# Side-chain replacements in a minibinder against a plant glutaredoxin domain-containing protein

The target is a glutaredoxin domain-containing protein from Magnoliopsida.

Target sequence: MDRVMKMASERGVVIFTLNSCCMCHTVTRLFTDLGVNALVHELDHDPKGKEMEKALLKLLGKGPPVPAVFIGGKLVGGTNKVMSLHLGGELVPMIRNAGALWL

Starting binder sequence: GPHVDIKEARKKRDRFYKRLKRILSPEKAEEVLKAMEEALEIIKSGKDSEENFEKAALKLKSSMLRIYFLWFLHLLFGGGYPSAEFWKEILEAQ

Computed backbone of the complex, before any changes:
């Protein structure tokens, strides 16, 4: 839990991922296309990755532990929450308010 | 991968298209709709293969439109199909 929250605060947008996760690639590309230099943390390359997956499952409450997106150090959610916020026009303002979007 | 109820898939397509129209031009939303319709025909015909879904996805020339289409496939199949390699390749293709 503490490692997740510390890393989530290191940039305006932080995305926890696994390389085998289909929607992790999609969500990461979404932020790239929006002009965001997100910090992408690949859990499969972290020696504490399994602990972090359990922490992310607890934070998300249900669904898979990845992708998990933090904006401004606060959990936004996983795939469906992020994509739904984007289609609802709420995601870009959230990124801008965190100082992570220059345009 | 998981079996898809085509009647529920059509409802998901219609709701998804309505949401896309909120942020896309009519032309761009129609492009994604056509890809979704092609995906549903692939499923209905029993021709579920990465090759057939790749053909549908690559007709979309923008990575953002491909992102929306891939999310639609995710909503239908629940993840794990097609493979992560397939997803990455679609997003990176010119």
């Amino acid at each position: 839990m503490d490692r997740v929250m510390k890393m989530a605060s290191e940039r305006g947008v932080v995305i926890f991922t696994l390389n085998s996760c289909c929607m992790c690639h999609t969500v990461t590309r979404l932020f790239t296309d929006l002009g965001v230099n997100a910090l992408v943390h690949e859990l499969d390359h972290d020696p504490k990755g399994k602990e972090m997956e359990k922490a992310l499952l607890k934070l998300l409450g249900k669904g898979p532990p990845v992708p998990a997106v933090f904006i401004g150090g606060k959990l936004v959610g996983g795939t469906n929450k992020v994509m739904s916020l984007h289609l609802g026009g709420e995601l870009v303002p959230m990124i801008r308010n965190a100082g992570a979007l220059w345009l | 991968g998981p079996h898809v109820d085509i009647k529920e898939a059509r409802k998901k397509r219609d709701r998804f298209y309505k949401r896309l129209k909120r942020i896309l031009s009519p032309e761009k939303a129609e492009e994604v709709l056509k890809a979704m319709e092609e995906a549903l025909e692939i499923i209905k015909s029993g021709k579920d293969s990465e090759e057939n879904f790749e053909k549908a996805a690559l007709k979309l020339k923008s990575s953002m439109l491909r992102i929306y289409f891939l999310w639609f496939l995710h909503l239908l199949f629940g993840g794990g199909y097609p493979s992560a390699e397939f997803w990455k390749e679609i997003l990176e293709a010119q």

All structures and binding outcomes described here are computed predictions, and none has been measured in an experiment.

## Trial 1. His74Val

Replacing His74, in helix 4 of the binder, with valine is predicted to be harmful. Both side chains rest against target Met23, but with valine two hydrogen bonds disappear elsewhere: binder Arg19 to target Ser84, and binder Trp87 to target Thr26. A short, branched side chain may fit beside the methionine less well than a flat ring does. The starting design is kept.

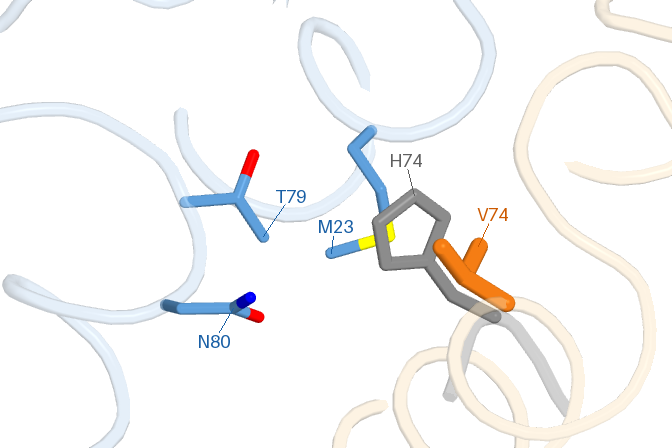
His74Val, with the old side chain in gray, the new one in orange, and target Met23, Thr79 and Asn80 in blue. Throughout, dashed lines are the polar contacts of just the one model drawn; the description keeps to bonds found in a majority of the models.

## Trial 2. Arg19Tyr

Arg19Tyr, in helix 1, is predicted to be very harmful and is dropped. Arginine lies against target Leu87 and hydrogen-bonds to target Ser84, whereas tyrosine keeps only the leucine contact. Binder Ile67 also parts from target Met83, and binder Trp87 loses its bond to target Thr26. One reading is that a rigid ring is harder to accommodate here than a flexible chain.

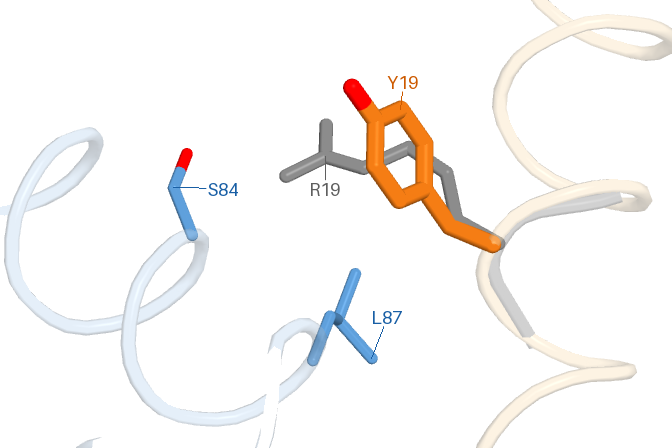
Arg19Tyr beside target Ser84 and Leu87.

## Trial 3. His74Thr

A harmful effect is predicted for His74Thr, so histidine stays. Threonine still meets target Met23, but binder Trp87 no longer bonds to target Thr26, and binder Leu91 leaves target His25. Threonine resembles valine in shape while being more polar. Since both do worse than histidine, their small, branched shape is a likelier cause than polarity.

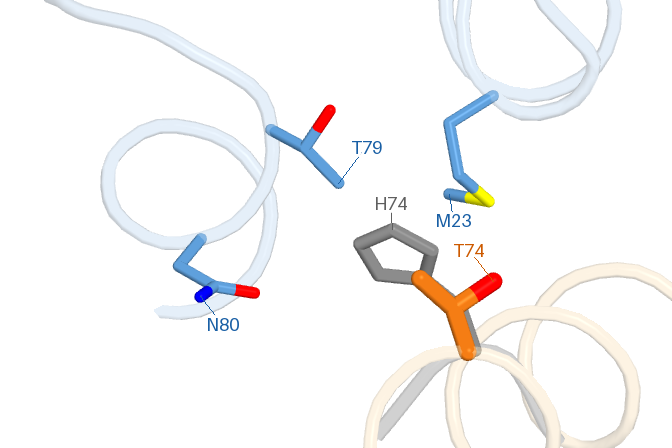
His74Thr with target Met23, Thr79 and Asn80.

## Trial 4. Leu20Met

Leu20Met, in helix 1, is predicted to be harmless but brings no gain, and leucine is retained. Leucine sits against target Leu87, which methionine only grazes. The looser contact may matter little because binder Arg19, Ile23, Tyr68 and Trp71 also surround that target residue.

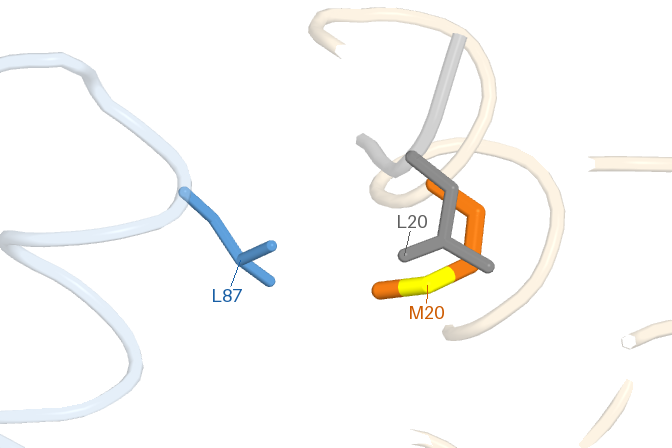
Leu20Met next to target Leu87.

## Trial 5. Ser63Tyr + Ala84Tyr

Together, Ser63Tyr in helix 4 and Ala84Tyr in helix 5 are predicted to be very harmful, and neither is carried forward. Binder Ser63 hydrogen-bonds to target Arg29 and Asp33; tyrosine leans on both but bonds only to the arginine. At binder position 84, contact moves from target Ser20 to Cys22.

The effects spread across the interface. Binder Trp71 loses its bond to target Asn80 and its contact with target Leu87, and binder Arg19 loses its bond to target Ser84. New links from binder Phe16 to target Leu87 and from binder Arg22 to the backbone of target Gly88 do not compensate. The added bulk may shift the whole binder, though the share of each replacement is unknown.

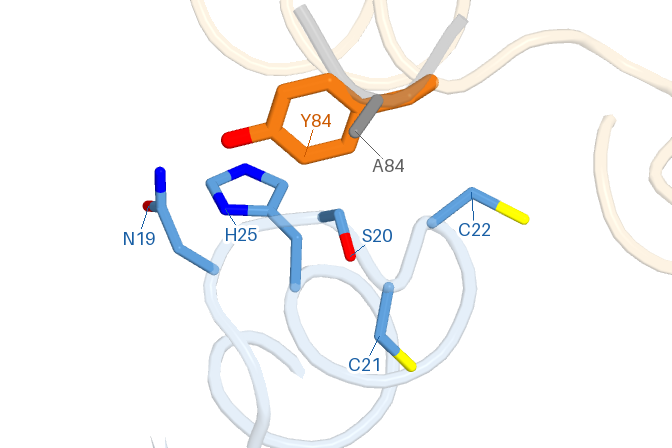
Ala84Tyr with target Asn19, Ser20, Cys21, Cys22 and His25.

## Trial 6. Arg19Trp

The prediction for Arg19Trp is strongly harmful, leaving the starting design as the best design so far. Like tyrosine, tryptophan touches target Leu87 without bonding to target Ser84, and binder Ile67 again loses contact with target Met83. The same disturbance from two aromatic residues suggests that a large ring here interferes with the seating of helix 4.

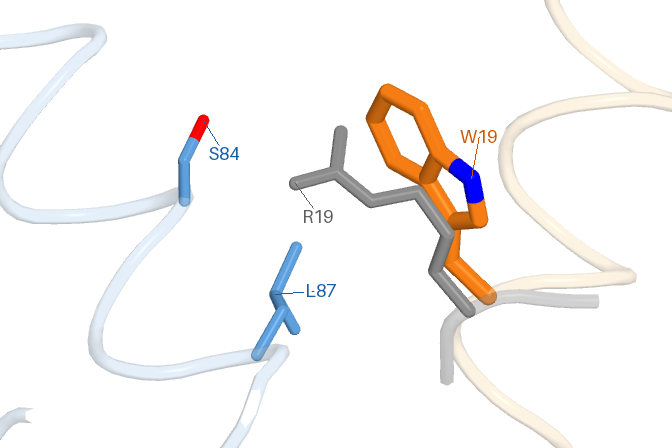
Arg19Trp beside target Ser84 and Leu87.

## Trial 7. Tyr68Trp + Leu70Gln

The helix 4 pair Tyr68Trp + Leu70Gln is predicted to be harmless, with no net advantage, and is not adopted. Tryptophan covers target Met83, His86 and Leu87 as tyrosine does, but lacks the hydrogen bond to His86. Binder Leu70 only brushes target Met23 and Thr26, while glutamine forms a hydrogen bond with Thr26.

Elsewhere, binder Trp71 gains contact with target Ser84, and the bonds from binder Arg19 and Trp87 to target Ser84 and Thr26, respectively, are lost. Gains and losses may cancel, but the two replacements cannot be judged separately.

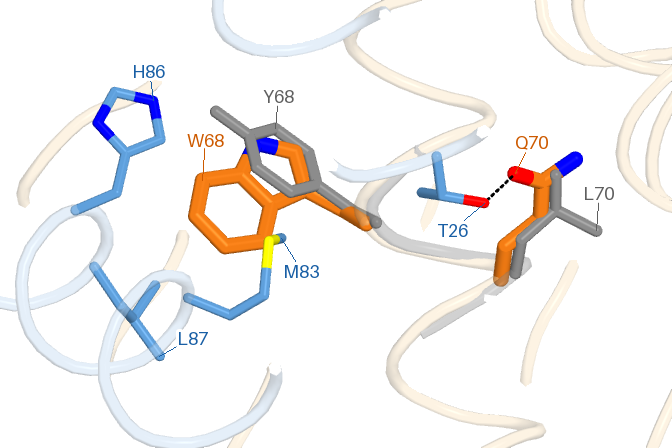
Tyr68Trp + Leu70Gln with target Thr26, Met83, His86 and Leu87.

## Trial 8. Ile67Glu

Ile67Glu, in helix 4, is predicted to be severely harmful and is discarded. Isoleucine occupies the middle of the interface, touching target Thr26, Arg29, Leu30 and Met83. With glutamate, the binder cannot be placed reliably on the target, so no new contacts can be described. A probable cause is the cost of burying a negative charge beside leucine and methionine, even with an arginine nearby.

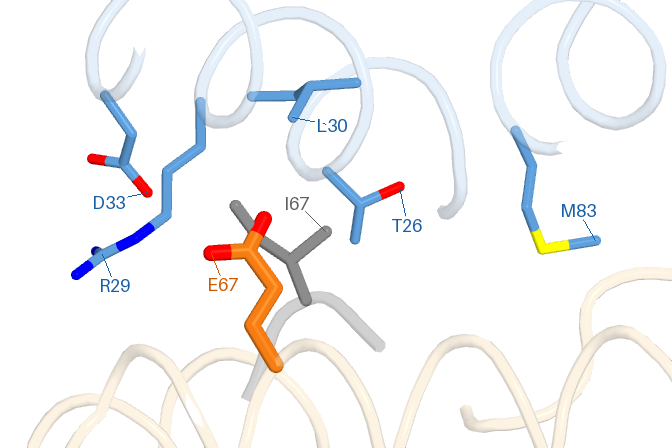
Ile67Glu among target Thr26, Arg29, Leu30, Asp33 and Met83.

## Trial 9. Ser63Gln

Ser63Gln is predicted to be harmful, and serine remains. Glutamine lies against target Arg29 but makes neither of serine's hydrogen bonds, to target Arg29 and Asp33. The bond from binder Trp87 to target Thr26 also goes. Polarity alone seems insufficient: a hydroxyl close to the backbone appears well placed for this charged pair, which a longer side chain may overshoot.

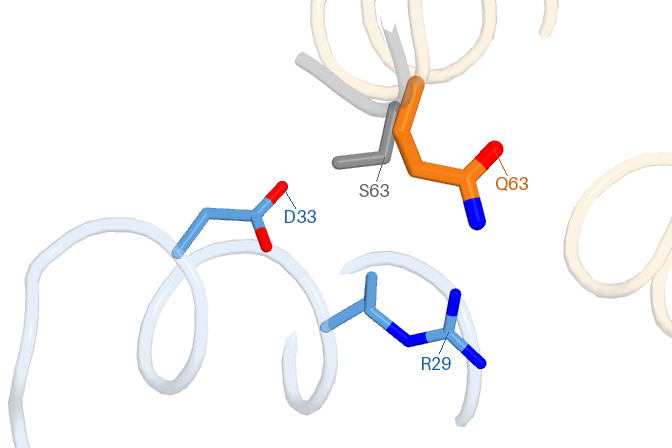
Ser63Gln facing target Arg29 and Asp33.

## Trial 10. Pro82Ile

Pro82Ile, in the loop before helix 5, is predicted to be helpful and gives the best design so far. Proline only skims target Cys22, and isoleucine has no consistent partner on the target. Elsewhere, binder Met64 reaches target His86 and binder Tyr68 bonds to the backbone of target Leu87.

Against these gains, binder Arg66 approaches the similarly charged target Arg29, and binder Trp71, Ala84 and Lys88 lose touch with target Leu87, Ser20 and His25, respectively. These mixed changes do not explain the improvement. Removing proline's backbone constraint may let the loop settle more favorably.

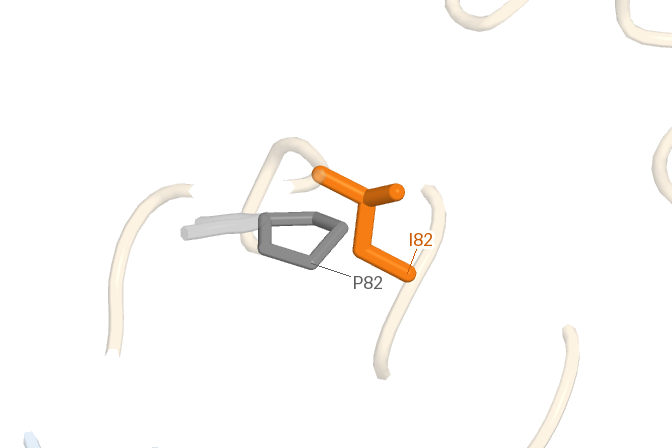
Pro82Ile, with no target residue near enough to be drawn.

## Trial 11. Phe16Leu

Phe16Leu, in helix 1, is predicted to be very helpful and is carried forward with Pro82Ile. Phenylalanine makes no lasting contact with the target, and leucine just reaches target Leu87. Binder Trp71 now packs against target Asn80 and Leu87, and binder Met64 moves from target His86 to Asp33. Binder Arg66 is no longer close to target Arg29, although binder Tyr68 gives up its bond to the target backbone.

Leucine's own contact looks too slight for so large a gain. The smaller side chain may instead let helices 1 and 4 sit more comfortably around target Leu87.

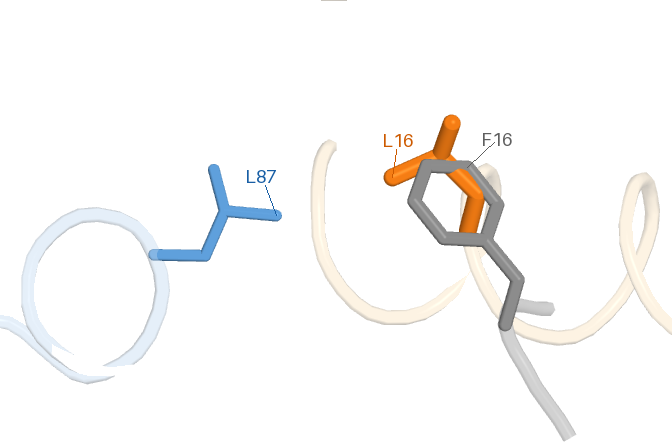
Phe16Leu near target Leu87.

## Trial 12. Leu16Phe + Leu75Phe

Combining the reversal Leu16Phe with Leu75Phe in helix 4 is predicted to be very harmful, so both leucines stay. Binder position 16 loses its light touch on target Leu87, while position 75 goes from marginal to full contact with target Asn80. Binder Met64 swings back from target Asp33 to His86, binder Trp71 leaves target Leu87, and binder Ser63 loses its bond to target Arg29.

Given trial 11, restoring phenylalanine at position 16 could account for the decline. The effect of Leu75Phe alone remains unknown.

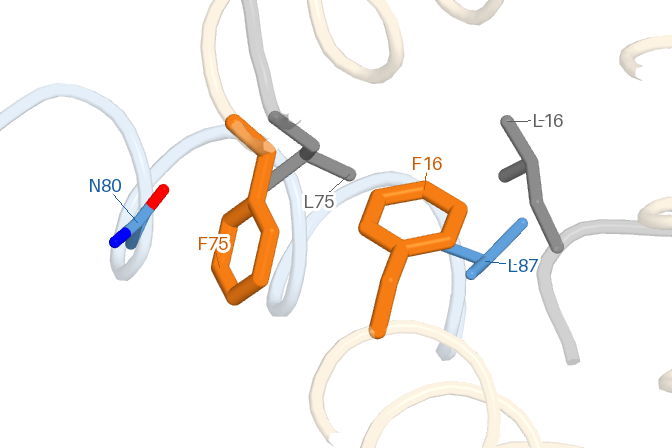
Leu16Phe + Leu75Phe with target Asn80 and Leu87.

## Trial 13. Glu54Lys

The charge reversal Glu54Lys, in helix 3, is predicted to be neutral and is not kept. Neither side chain engages the target in a sustained way, which probably explains why the sign of the charge makes so little difference.

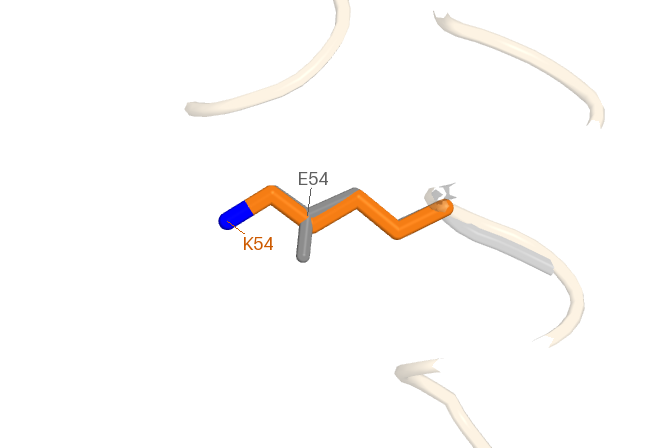
Glu54Lys, with no target residue within drawing distance.

## Trial 14. Arg19Val

Arg19Val is predicted to be harmless, though without benefit, and arginine is retained. Valine keeps the contact with target Leu87 but neither touches nor bonds to target Ser84. Binder Ser63 gains packing against target Arg29.

The Ser84 bond thus appears dispensable in this design, which points to bulk as the problem with tyrosine and tryptophan. The comparison is imperfect, because those trials precede the replacements at binder positions 16 and 82.

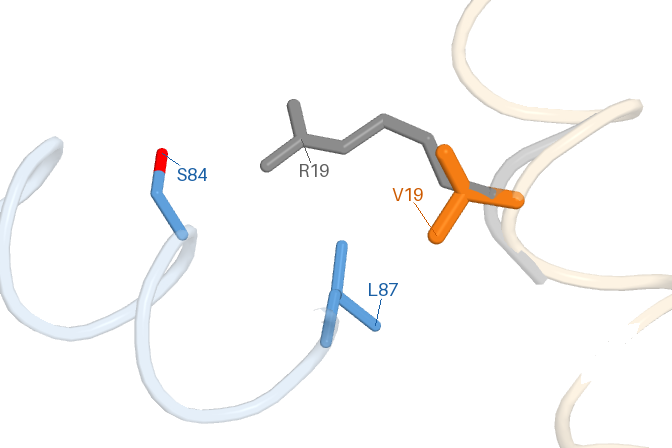
Arg19Val beside target Ser84 and Leu87.

## Trial 15. Ile67Ser

Ile67Ser is predicted to be harmless, about level with the best design so far, which stays unchanged. Of isoleucine's partners, target Thr26, Arg29, Leu30 and Met83, serine keeps only a glancing contact with Thr26. Binder Ser63 adds packing against target Arg29. The contacts do not explain why so much can be given up, although a small, neutral residue would avoid the buried charge suspected with glutamate.

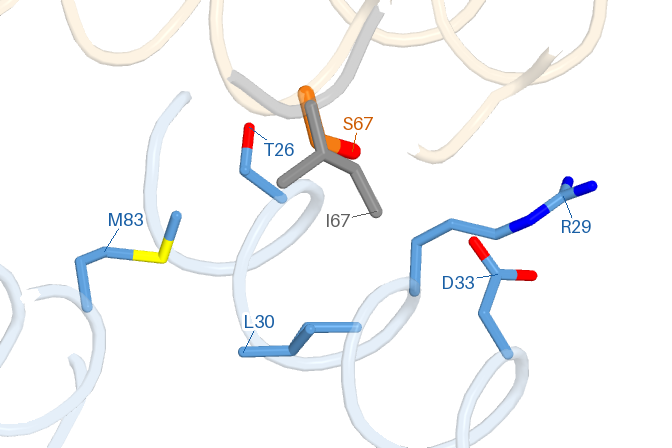
Ile67Ser among target Thr26, Arg29, Leu30, Asp33 and Met83.

## Trial 16. Ile67Asn

For Ile67Asn the predicted effect is harmful, and isoleucine remains. Asparagine touches target Thr26 and hydrogen-bonds to both its side chain and its backbone, but abandons target Arg29, Leu30 and Met83. Binder Ser63 again packs against target Arg29.

Lost packing cannot be the whole reason, since serine loses it too. The larger polar group may pay more for shedding water in this partly hydrophobic site than its new bonds return.

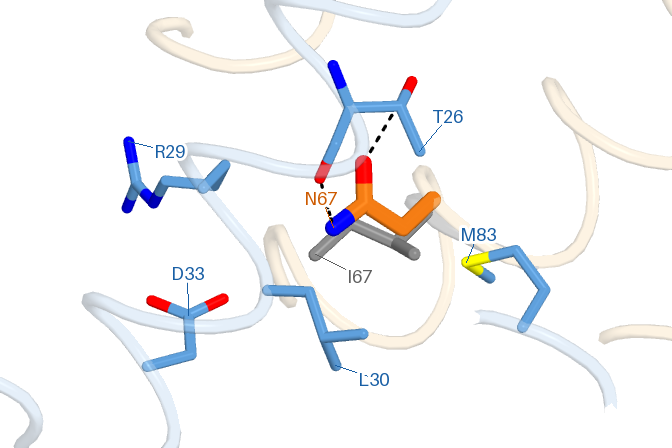
Ile67Asn among target Thr26, Arg29, Leu30, Asp33 and Met83.

## Trial 17. Ala84Ile

Ala84Ile, in helix 5, is predicted to be neither helpful nor harmful, and alanine is kept. Alanine meets target Ser20, whereas isoleucine reaches target Cys22 and His25. This edge of the interface seems to have room for a larger aliphatic residue, with the new contacts worth about as much as the old one.

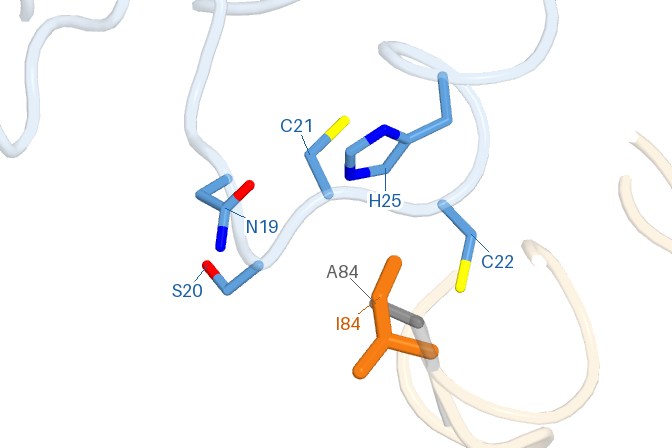
Ala84Ile with target Asn19, Ser20, Cys21, Cys22 and His25.

## Trial 18. Asp48Val + Trp87Ala

Asp48Val in a loop and Trp87Ala in helix 5 are jointly predicted to be helpful, and both are carried forward. Binder position 48 has no stable target contact before or after. Binder Trp87 lies against target Cys22 and Met23 and hydrogen-bonds to target Thr26 and the Cys22 backbone; alanine retains only packing with Cys22.

Binder Leu70 now meets target Thr26 and binder Ile82 meets target Cys22, while binder Leu91 leaves target His25. Removing the large ring may let its neighbors close in, but an effect of Val48 on the binder's own structure is also possible, so neither replacement can be credited alone.

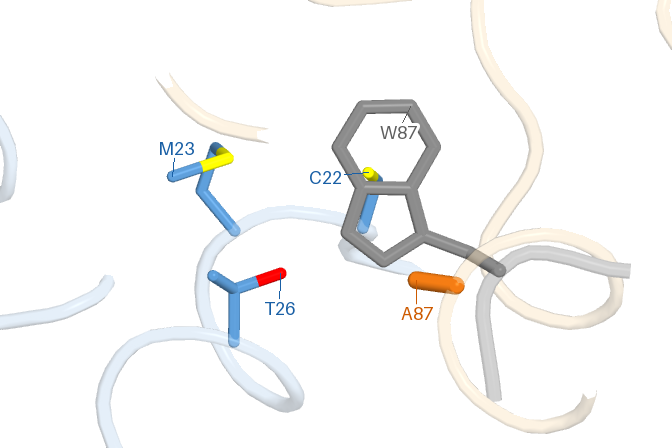
Trp87Ala with target Cys22, Met23 and Thr26.

## The resulting design

The best design overall is that of trial 18. It carries Phe16Leu + Asp48Val + Pro82Ile + Trp87Ala and is predicted to bind far better than the starting design, with a confidently modelled interface.

Final binder sequence: GPHVDIKEARKKRDRLYKRLKRILSPEKAEEVLKAMEEALEIIKSGKVSEENFEKAALKLKSSMLRIYFLWFLHLLFGGGYISAEFAKEILEAQ

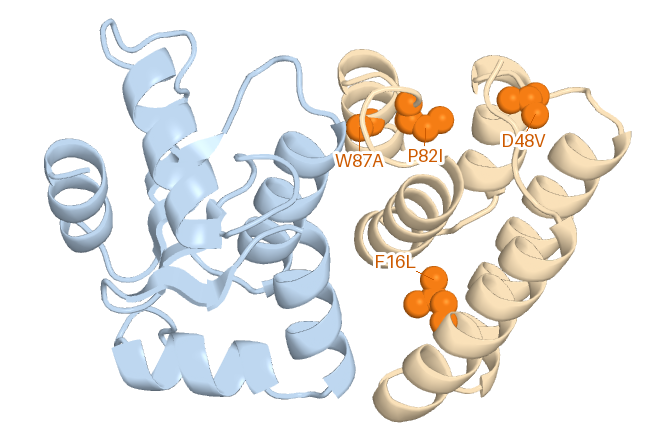
The final complex, with the target in pale blue, the binder in pale orange and the side chains that differ from the start as orange spheres.

## What the predictions favor against this target

The predictions favor a largely hydrophobic helix laid across target Met23, Thr26, Leu30, Met83 and Leu87. Binder Met64, Ile67, Tyr68, Leu70 and Trp71 form this face, with Tyr68 and Trp71 also hydrogen-bonding to target His86 and Asn80, respectively. At one end, a small hydroxyl at binder position 63 suits target Arg29 and Asp33. At the other, histidine at binder position 74 does better beside target Met23 than valine or threonine.

Around this core, fit appears to count for more than added contacts. Near target Leu87, binder position 16 strongly favors leucine over phenylalanine, and position 19 accepts arginine or valine. Near target Cys22, binder position 82 favors isoleucine over proline, and position 84 accepts alanine or isoleucine. Alanine at binder position 87 is favored in combination with Val48.

On the binder, the predictions argue against large aromatic residues at position 19, glutamine at 63, and paired tyrosines at 63 and 84. At the central position 67, isoleucine is suitable and serine is tolerated, but asparagine and especially glutamate are best avoided.